# Fitting a nanobody to a TetR family regulator

The binder, a nanobody, covers a mostly helical surface and an adjoining loop on its target, a TetR family transcriptional regulator from Bacillales. Aromatic side chains lie beside acidic ones on this surface. Every structure and binding effect here is computed, not measured.

Target sequence: MYIVRDNFPVQSFASSMSSASKGAPSFHNKFIAFLIEEFKDEMDKVKNKGLSEDVIVKFAANAYVGVLVSWLKEGMPSSPDIMAKELGILLERIV

Starting binder sequence: QVQLVESGGGLVQPGRSLRLSCAASGYNLSTGIAAWYRQAPGKQRELVASIFFDGVINYADSVKGRFTISRDNGKNTVYLQMNSLKPEDTAVYYCNVGVPSYWGQGTQVTVSS

Modelled complex:
């Protein structure tokens, strides 16, 4: 097993950004909740000593999605592959 | 630990079909994210198909109508059914799950007359 820069969510993210369900949370909120659960299993306790796990994973999840949303609003100024690589590096530094 | 085992690749003639499998352990595909990527010699790795935690599926334009991604929750396995194979589909195919991503070792698909 090894961790590499993540290309998957970025390339599909634009296609999944519609909110189809009445009265349900938007895809945005569902994706943040999903990432919070994913990042709990990846938490590096030594690197994040002295910080709350809950705060770290919420920070990372919201930042991840926030950067993606900004990138989409700007018309995807970099390729999805480049964005995925940069987000993967940032996630590795934080989580 | 997350482990991914791809299988089902091979050498086939154009127009034939293959079914790739990716068996996962340590990651729950029923609630997760999975994708198939491919990399041809001299080219960058590209997304082929993805299935998100909410069941939404996406395909690359080059494979729409020919390839189908699916998952079997009972076997914790994601599949790629590849129909009407063309020489340009020749590549190493990689299974990818999760964020941050975990990758399999890849399985070679060669389409040659």
């Amino acid at each position: 097993m090894y961790i590499v820069r993540d290309n998957f969510p970025v390339q599909s993210f634009a296609s999944s950004m519609s909110s189809a369900s009445k009265g349900a949370p938007s895809f945005h909120n569902k994706f943040i909740a999903f990432l919070i659960e994913e990042f709990k299993d990846e938490m590096d306790k030594v690197k994040n000593k002295g910080l709350s796990e809950d705060v770290i994973v919420k920070f990372a999840a919201n930042a991840y999605v926030g950067v993606l949303v900004s990138w989409l609003k700007e018309g995807m100024p970099s390729s999805p592959d480049i964005m995925a690589k940069e987000l993967g590096i940032l996630l590795e530094r934080i989580v | 630990q997350v482990q991914l085992v791809e299988s089902g690749g091979g050498l086939v003639q154009p127009g034939r079909s293959l079914r790739l499998s990716c068996a996962a352990s340590g990651y729950n595909l029923s609630t997760g994210i999975a994708a198939w990527y491919r990399q041809a010699p001299g080219k960058q790795r590209e997304l082929v198909a993805s299935i998100f935690f909410d069941g939404v599926i996406n395909y690359a334009d080059s494979v729409k109508g020919r390839f189908t991604i699916s998952r079997d929750n009972g076997k914790n396995t994601v599949y790629l059914q590849m129909n009407s194979l063309k020489p340009e589909d020749t590549a190493v195919y990689y299974c990818n799950v999760g964020v941050p991503s975990y990758w399999g070792q890849g399985t070679q698909v060669t389409v040659s007359s």

At the start, binder Ile33 in CDR1 and Phe52 and Phe53 in CDR2 rest against target phenylalanines, including Phe8, Phe27 and Phe34. Binder Val99 in CDR3 meets target Leu35, Phe39 and Tyr64. Binder Tyr27 and Tyr102 hydrogen-bond to target Glu38 and Glu42, respectively. Each variant is built from and compared with the reference, the best design so far.

## 1. G98V/V99P

Problem: Would you expect G98V/V99P to destabilise the complex?

Solution: Yes, it is predicted to be greatly destabilised, with no reliable binding pose. In the reference, the backbone of binder Val99 hydrogen-bonds to target Glu38. Proline lacks an amide hydrogen, and both mutations restrict the backbone, so CDR3 may lose its fit.

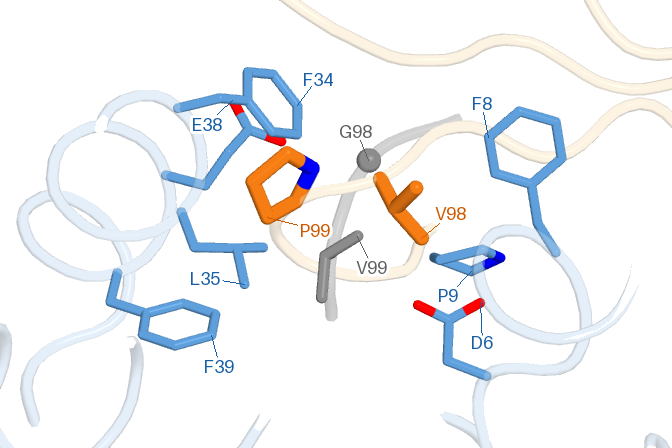
G98V/V99P is overlaid on the reference pose near target Leu35, Glu38 and Phe39, with old side chains gray, new ones orange and target residues blue. These views use one predicted model apiece and draw its polar contacts as dashes; the text goes by what most predictions agree on, which may be fewer bonds.

## 2. Y27F/G32Q/I33T/F53E

Problem: Does Y27F/G32Q/I33T/F53E do anything to binding at all?

Solution: Yes, it sharply weakens predicted binding and leaves the pose uncertain. Binder Tyr27 loses its hydroxyl, a likely partner for target Glu38. Binder Ile33 and Phe53 turn polar or charged, which probably suits the target's phenylalanines poorly.

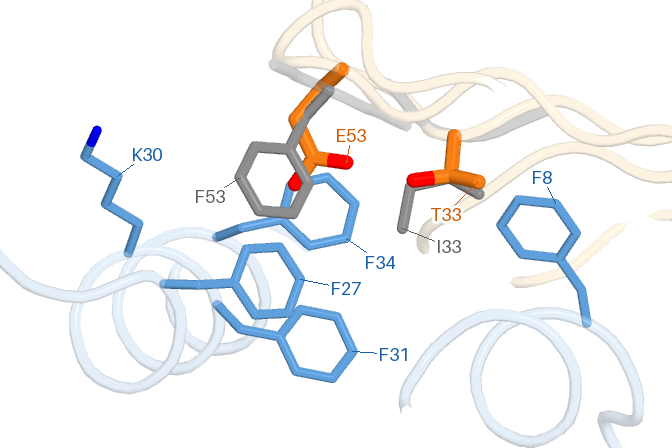
F53E and I33T are overlaid on the reference pose near target Phe8, Phe27, Phe31 and Phe34.

## 3. A35W/G98N

Problem: Should the A35W/G98N variant bind worse than the reference?

Solution: Yes, it is expected to bind far worse, and it cannot be placed confidently. Binder Ala35 has no steady target contact to lose, and Gly98 only grazes target Glu38. Crowding by the larger side chains is plausible, but the contacts do not establish it.

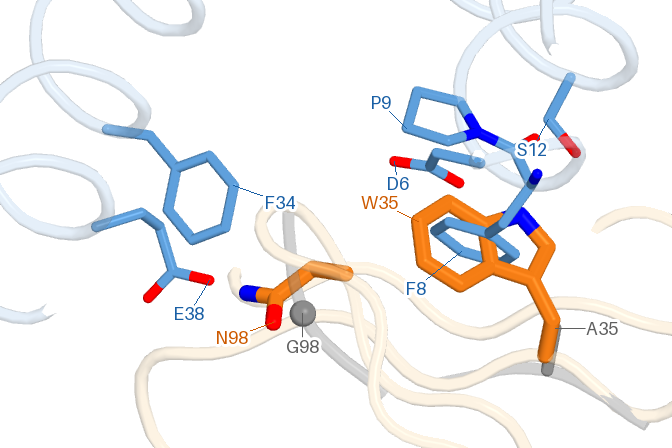
A35W/G98N is overlaid on the reference pose near target Phe8, Pro9 and Glu38.

## 4. V56D/P100M

Problem: Is V56D/P100M an upgrade over the reference for binding?

Solution: Yes, it is a predicted upgrade and becomes the reference. Where binder Val56 brushes target Ser16, Asp56 forms a salt bridge with target Lys22. The long, flexible Met100 keeps proline's contacts with target Glu42 and Leu91 and adds Phe39. The pose also shifts, and neither mutation can be credited alone.

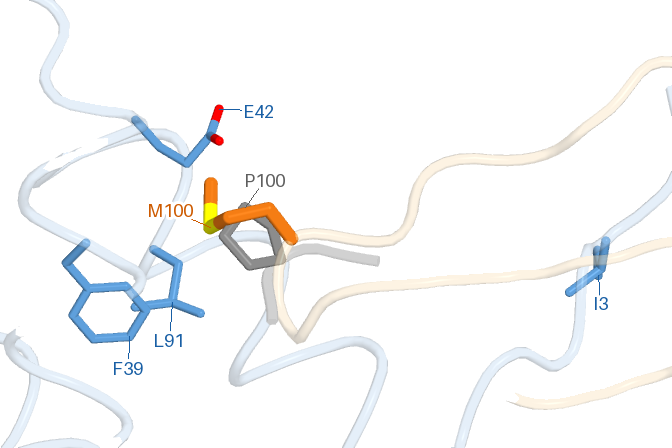
P100M is shown beside target Phe39, Glu42 and Leu91.

## 5. G98K/S101G

Problem: Would G98K/S101G bind more weakly than the reference, or more strongly?

Solution: Probably neither; the predictions are roughly equal, so the reference stays. Binder Lys98 gains salt bridges with target Asp41 and Glu42, while position 101 makes little contact before or after. The cost of stripping water from charged groups may offset the new pairing.

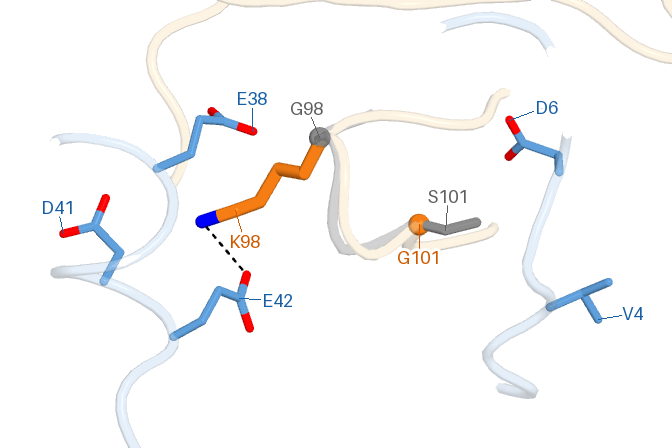
G98K/S101G is shown beside target Glu38, Asp41 and Glu42.

## 6. G98R/Y102L

Problem: Would you expect G98R/Y102L to destabilise the complex?

Solution: Yes, the modelled complex is much less stable. Binder Arg98 forms salt bridges with target Glu38, Asp41 and Glu42, but Leu102 gives up tyrosine's hydrogen bond and packing with Glu42, and the pose moves. Those changes may outweigh the added charge pairs.

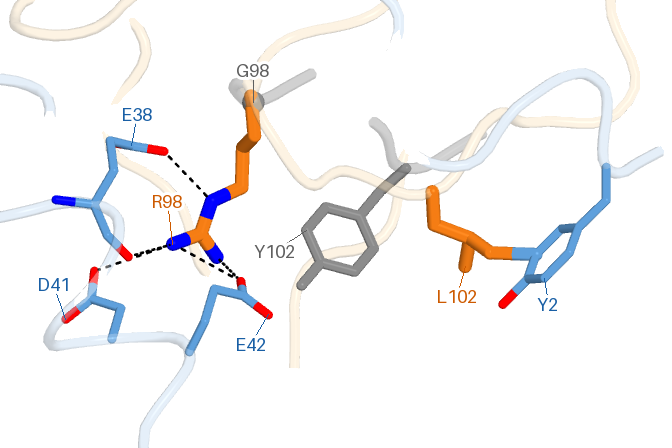
G98R/Y102L is shown beside target Glu38, Asp41 and Glu42.

## 7. I33L/F53Y/G98T/Y102D

Problem: Does I33L/F53Y/G98T/Y102D affect binding at all?

Solution: Yes, computed binding is far weaker, and no dependable pose emerges. Binder Asp102 would put a negative charge near target Glu42, where tyrosine makes a hydrogen bond. The conservative mutations at binder positions 33 and 53 might also disturb packing around target Phe34.

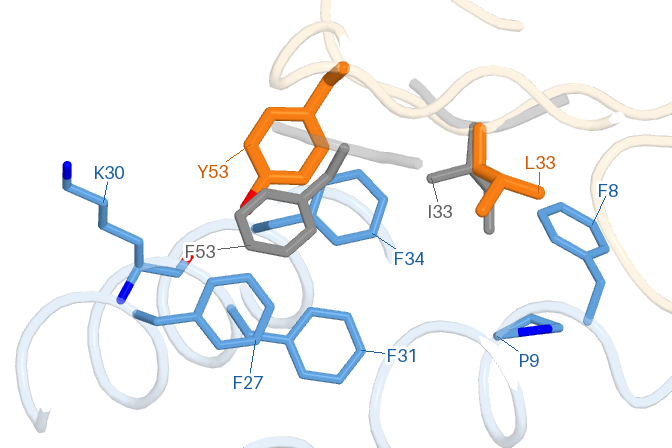
F53Y and I33L are overlaid on the reference pose near target Phe8, Phe27, Phe31 and Phe34.

## 8. F52W/F53M/D56Q/S101Y

Problem: Should F52W/F53M/D56Q/S101Y bind worse than the reference?

Solution: Yes, far worse by prediction. Binder Trp52 keeps most of phenylalanine's contacts, but Met53 no longer reaches target Phe27 or Lys30. Binder Gln56 trades the salt bridge with target Lys22 for a hydrogen bond to Ser16. Binder Tyr101 gains a hydrogen bond to target Glu42, apparently too little compensation.

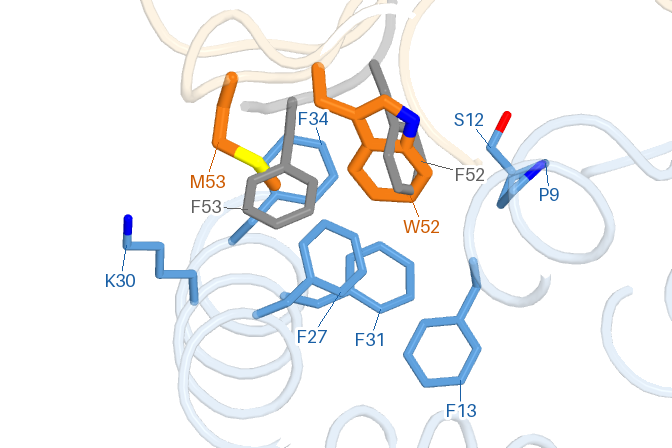
F52W and F53M are shown beside target Phe13, Phe27, Phe31 and Phe34.

## 9. T31Y/N96K

Problem: Is T31Y/N96K an upgrade for binding?

Solution: No, it is a large predicted downgrade. Binder Tyr31, like threonine, only skims target Phe34. Binder Lys96 gains a salt bridge with target Asp6 and packs against Phe8, but binder Ile33 and Phe52 lose target Pro9. A charge beside this hydrophobic patch may be costly.

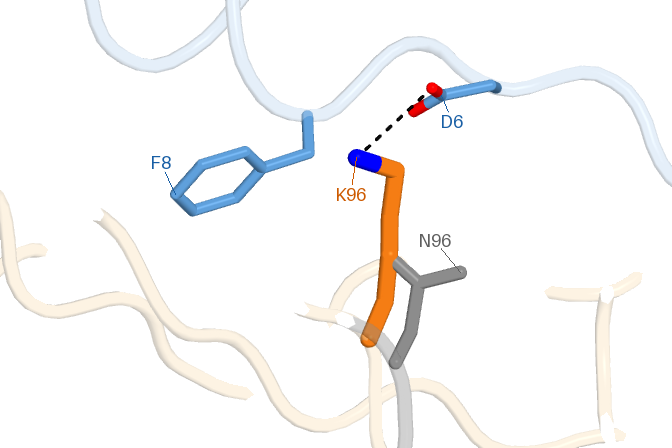
N96K is shown beside target Asp6 and Phe8.

## 10. V99A/M100F

Problem: Would V99A/M100F bind more weakly than the reference, or more strongly?

Solution: More weakly, the prediction says. Binder Ala99 keeps the backbone hydrogen bond to target Glu38 but loses valine's packing against Pro9, Phe34, Leu35 and Tyr64. Binder Phe100 touches the same residues as methionine, so the smaller side chain at 99 is a plausible, unproven cause.

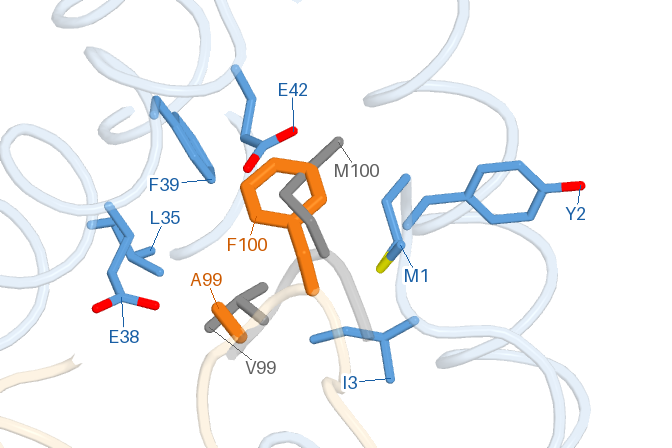
V99A/M100F is shown beside target Leu35, Glu38, Phe39 and Glu42.

## 11. F52L/N58G/N96L/G98K

Problem: Would you expect F52L/N58G/N96L/G98K to destabilise the complex?

Solution: No, it is predicted to be stabilised, and this variant becomes the reference. Binder Leu52 gives up target Pro9, Phe27 and Phe31 but gains Phe8. Binder Leu96 also packs against that ring, which asparagine hardly reaches. Binder Lys98 pairs with target Glu42, while position 58 still lacks steady contact.

The pose shifts, adding a salt bridge between binder Arg45 and target Asp6. Nonpolar cover for target Phe8 may help, though the four effects cannot be separated.

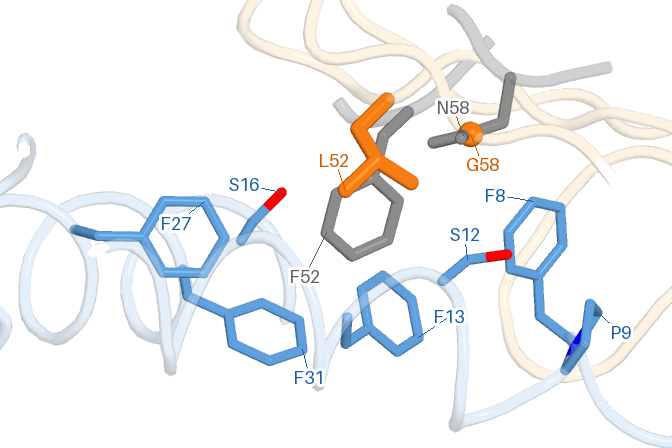
F52L and N58G are shown with target Phe8, Ser12 and Phe13.

## 12. I33P/K98G

Problem: Does I33P/K98G do anything to binding?

Solution: Yes, predicted binding falls steeply, with no trustworthy pose. In the reference, binder Ile33 touches target Phe8, Phe13 and Phe34. Proline may fill that space poorly or distort CDR1, while binder Gly98 cannot keep lysine's salt bridge with target Glu42.

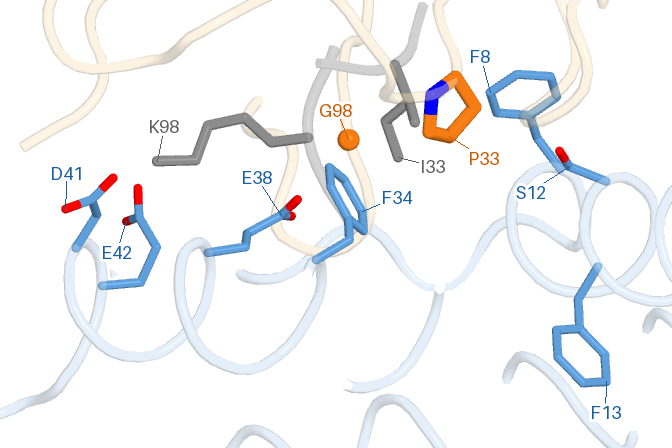
I33P/K98G is shown with target Phe8, Phe13, Phe34 and Glu42.

## 13. G32A/F53H/D54G/M100D

Problem: Should G32A/F53H/D54G/M100D bind worse than the reference?

Solution: Yes, it is expected to bind far worse, and its placement is uncertain. Binder Gly32 and Asp54 make little contact, whereas Phe53 and Met100 pack extensively. Histidine is probably too polar for the target's aromatic cluster, and aspartate may be repelled by target Glu42 and Glu92.

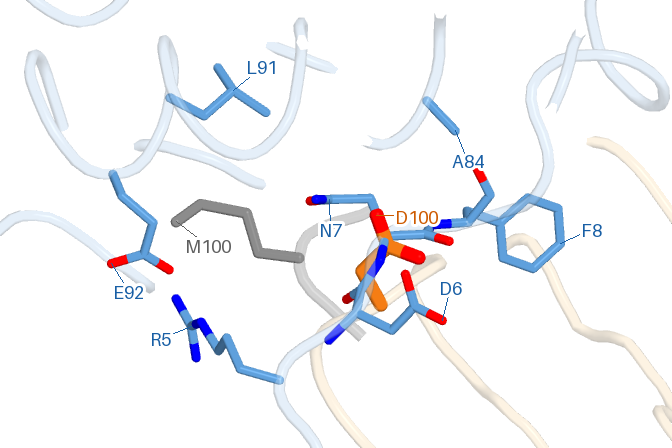
M100D is overlaid on the reference pose near target Arg5, Leu91 and Glu92.

## 14. Y27N/T31W

Problem: Is Y27N/T31W an upgrade for binding?

Solution: No, it is a major computed downgrade. The shorter binder Asn27 loses tyrosine's hydrogen bond and packing with target Glu38, and Trp31, despite its bulk, only brushes target Phe34. The pose shifts, and binder Arg45 loses its salt bridge with target Asp6.

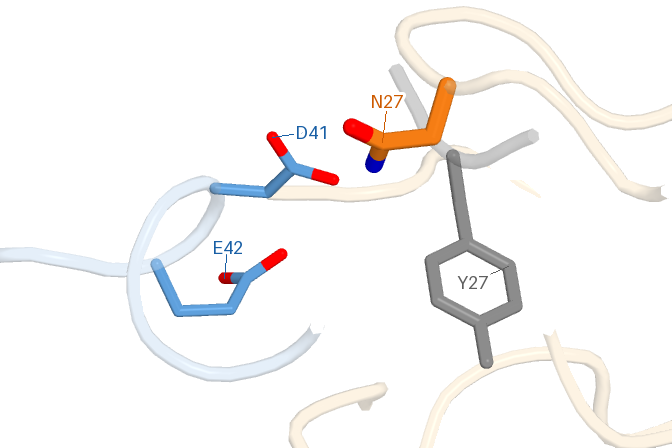
Y27N is shown near target Asp41 and Glu42, with the reference binder overlaid on the new pose.

## 15. D56T/S101G

Problem: Would D56T/S101G bind more weakly than the reference, or more strongly?

Solution: More strongly, by prediction, so it becomes the reference. Binder Thr56 loses aspartate's bonds to target Ser16 and Lys22, and binder Gly101 loses serine's hydrogen bonds to target Asp6 and Phe8. Binder Trp103 gains a hydrogen bond to the backbone of target Asp6, but the contacts alone do not explain the improvement.

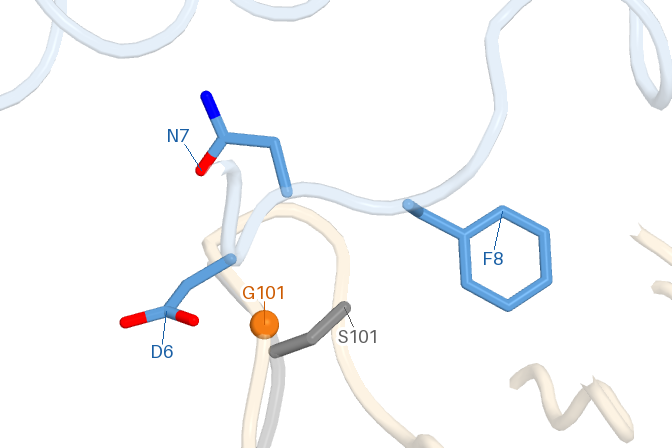
S101G is shown beside target Asp6, Asn7 and Phe8.

## 16. M100L/Y102R

Problem: Would you expect M100L/Y102R to destabilise the complex?

Solution: Yes, a large destabilisation is predicted. Binder Leu100 loses methionine's contacts with target Phe39 and Glu92, perhaps through shorter reach. Binder Arg102 replaces tyrosine's hydrogen bond and packing at target Glu42 with a salt bridge, and touches target Met1 and Ile3. These gains apparently do not cover the losses.

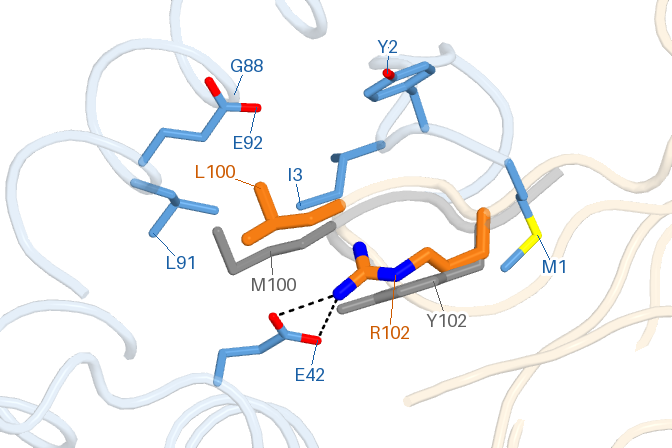
M100L/Y102R is shown beside target Glu42, Leu91 and Glu92.

## What this target wants from a binder

The best design is variant 15, predicted to bind far better than the start. It carries F52L/V56T/N58G/N96L/G98K/P100M/S101G.

Final binder sequence: QVQLVESGGGLVQPGRSLRLSCAASGYNLSTGIAAWYRQAPGKQRELVASILFDGTIGYADSVKGRFTISRDNGKNTVYLQMNSLKPEDTAVYYCLVKVMGYWGQGTQVTVSS

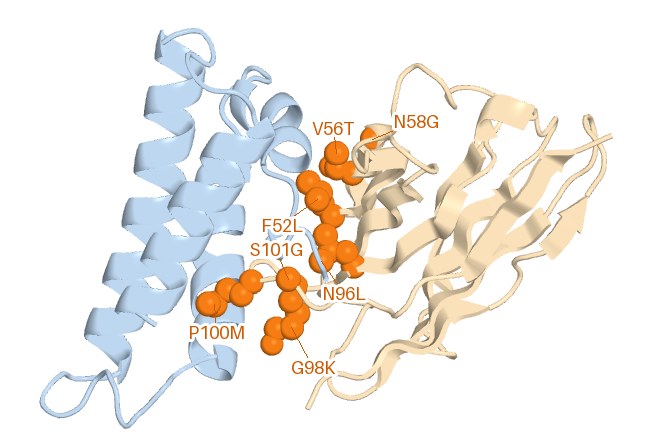
The final complex shows the target in pale blue and the binder in pale orange, with side chains that differ from the start as orange spheres.

The predictions favor hydrophobic cover for the target's aromatic surface. Binder Ile33, Leu52 and Leu96 gather around target Phe8, and binder Phe53 lies against target Phe27, Phe31 and Phe34. Binder Val99 meets target Leu35 and Tyr64, and the long binder Met100 reaches target Phe39 and Leu91. Along the acidic edge, they favor binder Tyr27 and Tyr102 as hydrogen-bond partners for target Glu38 and Glu42, with binder Lys98 supplying a complementary charge.

Because every variant combines mutations, advice on single positions is inferred. The predictions argue against polar or charged residues at the binder's hydrophobic positions, proline at 33 or 99, bulky rings at 31 or 35, and replacing Tyr27 or Tyr102. Extra salt bridges are no dependable route to stronger predicted binding, especially when packing is lost in exchange.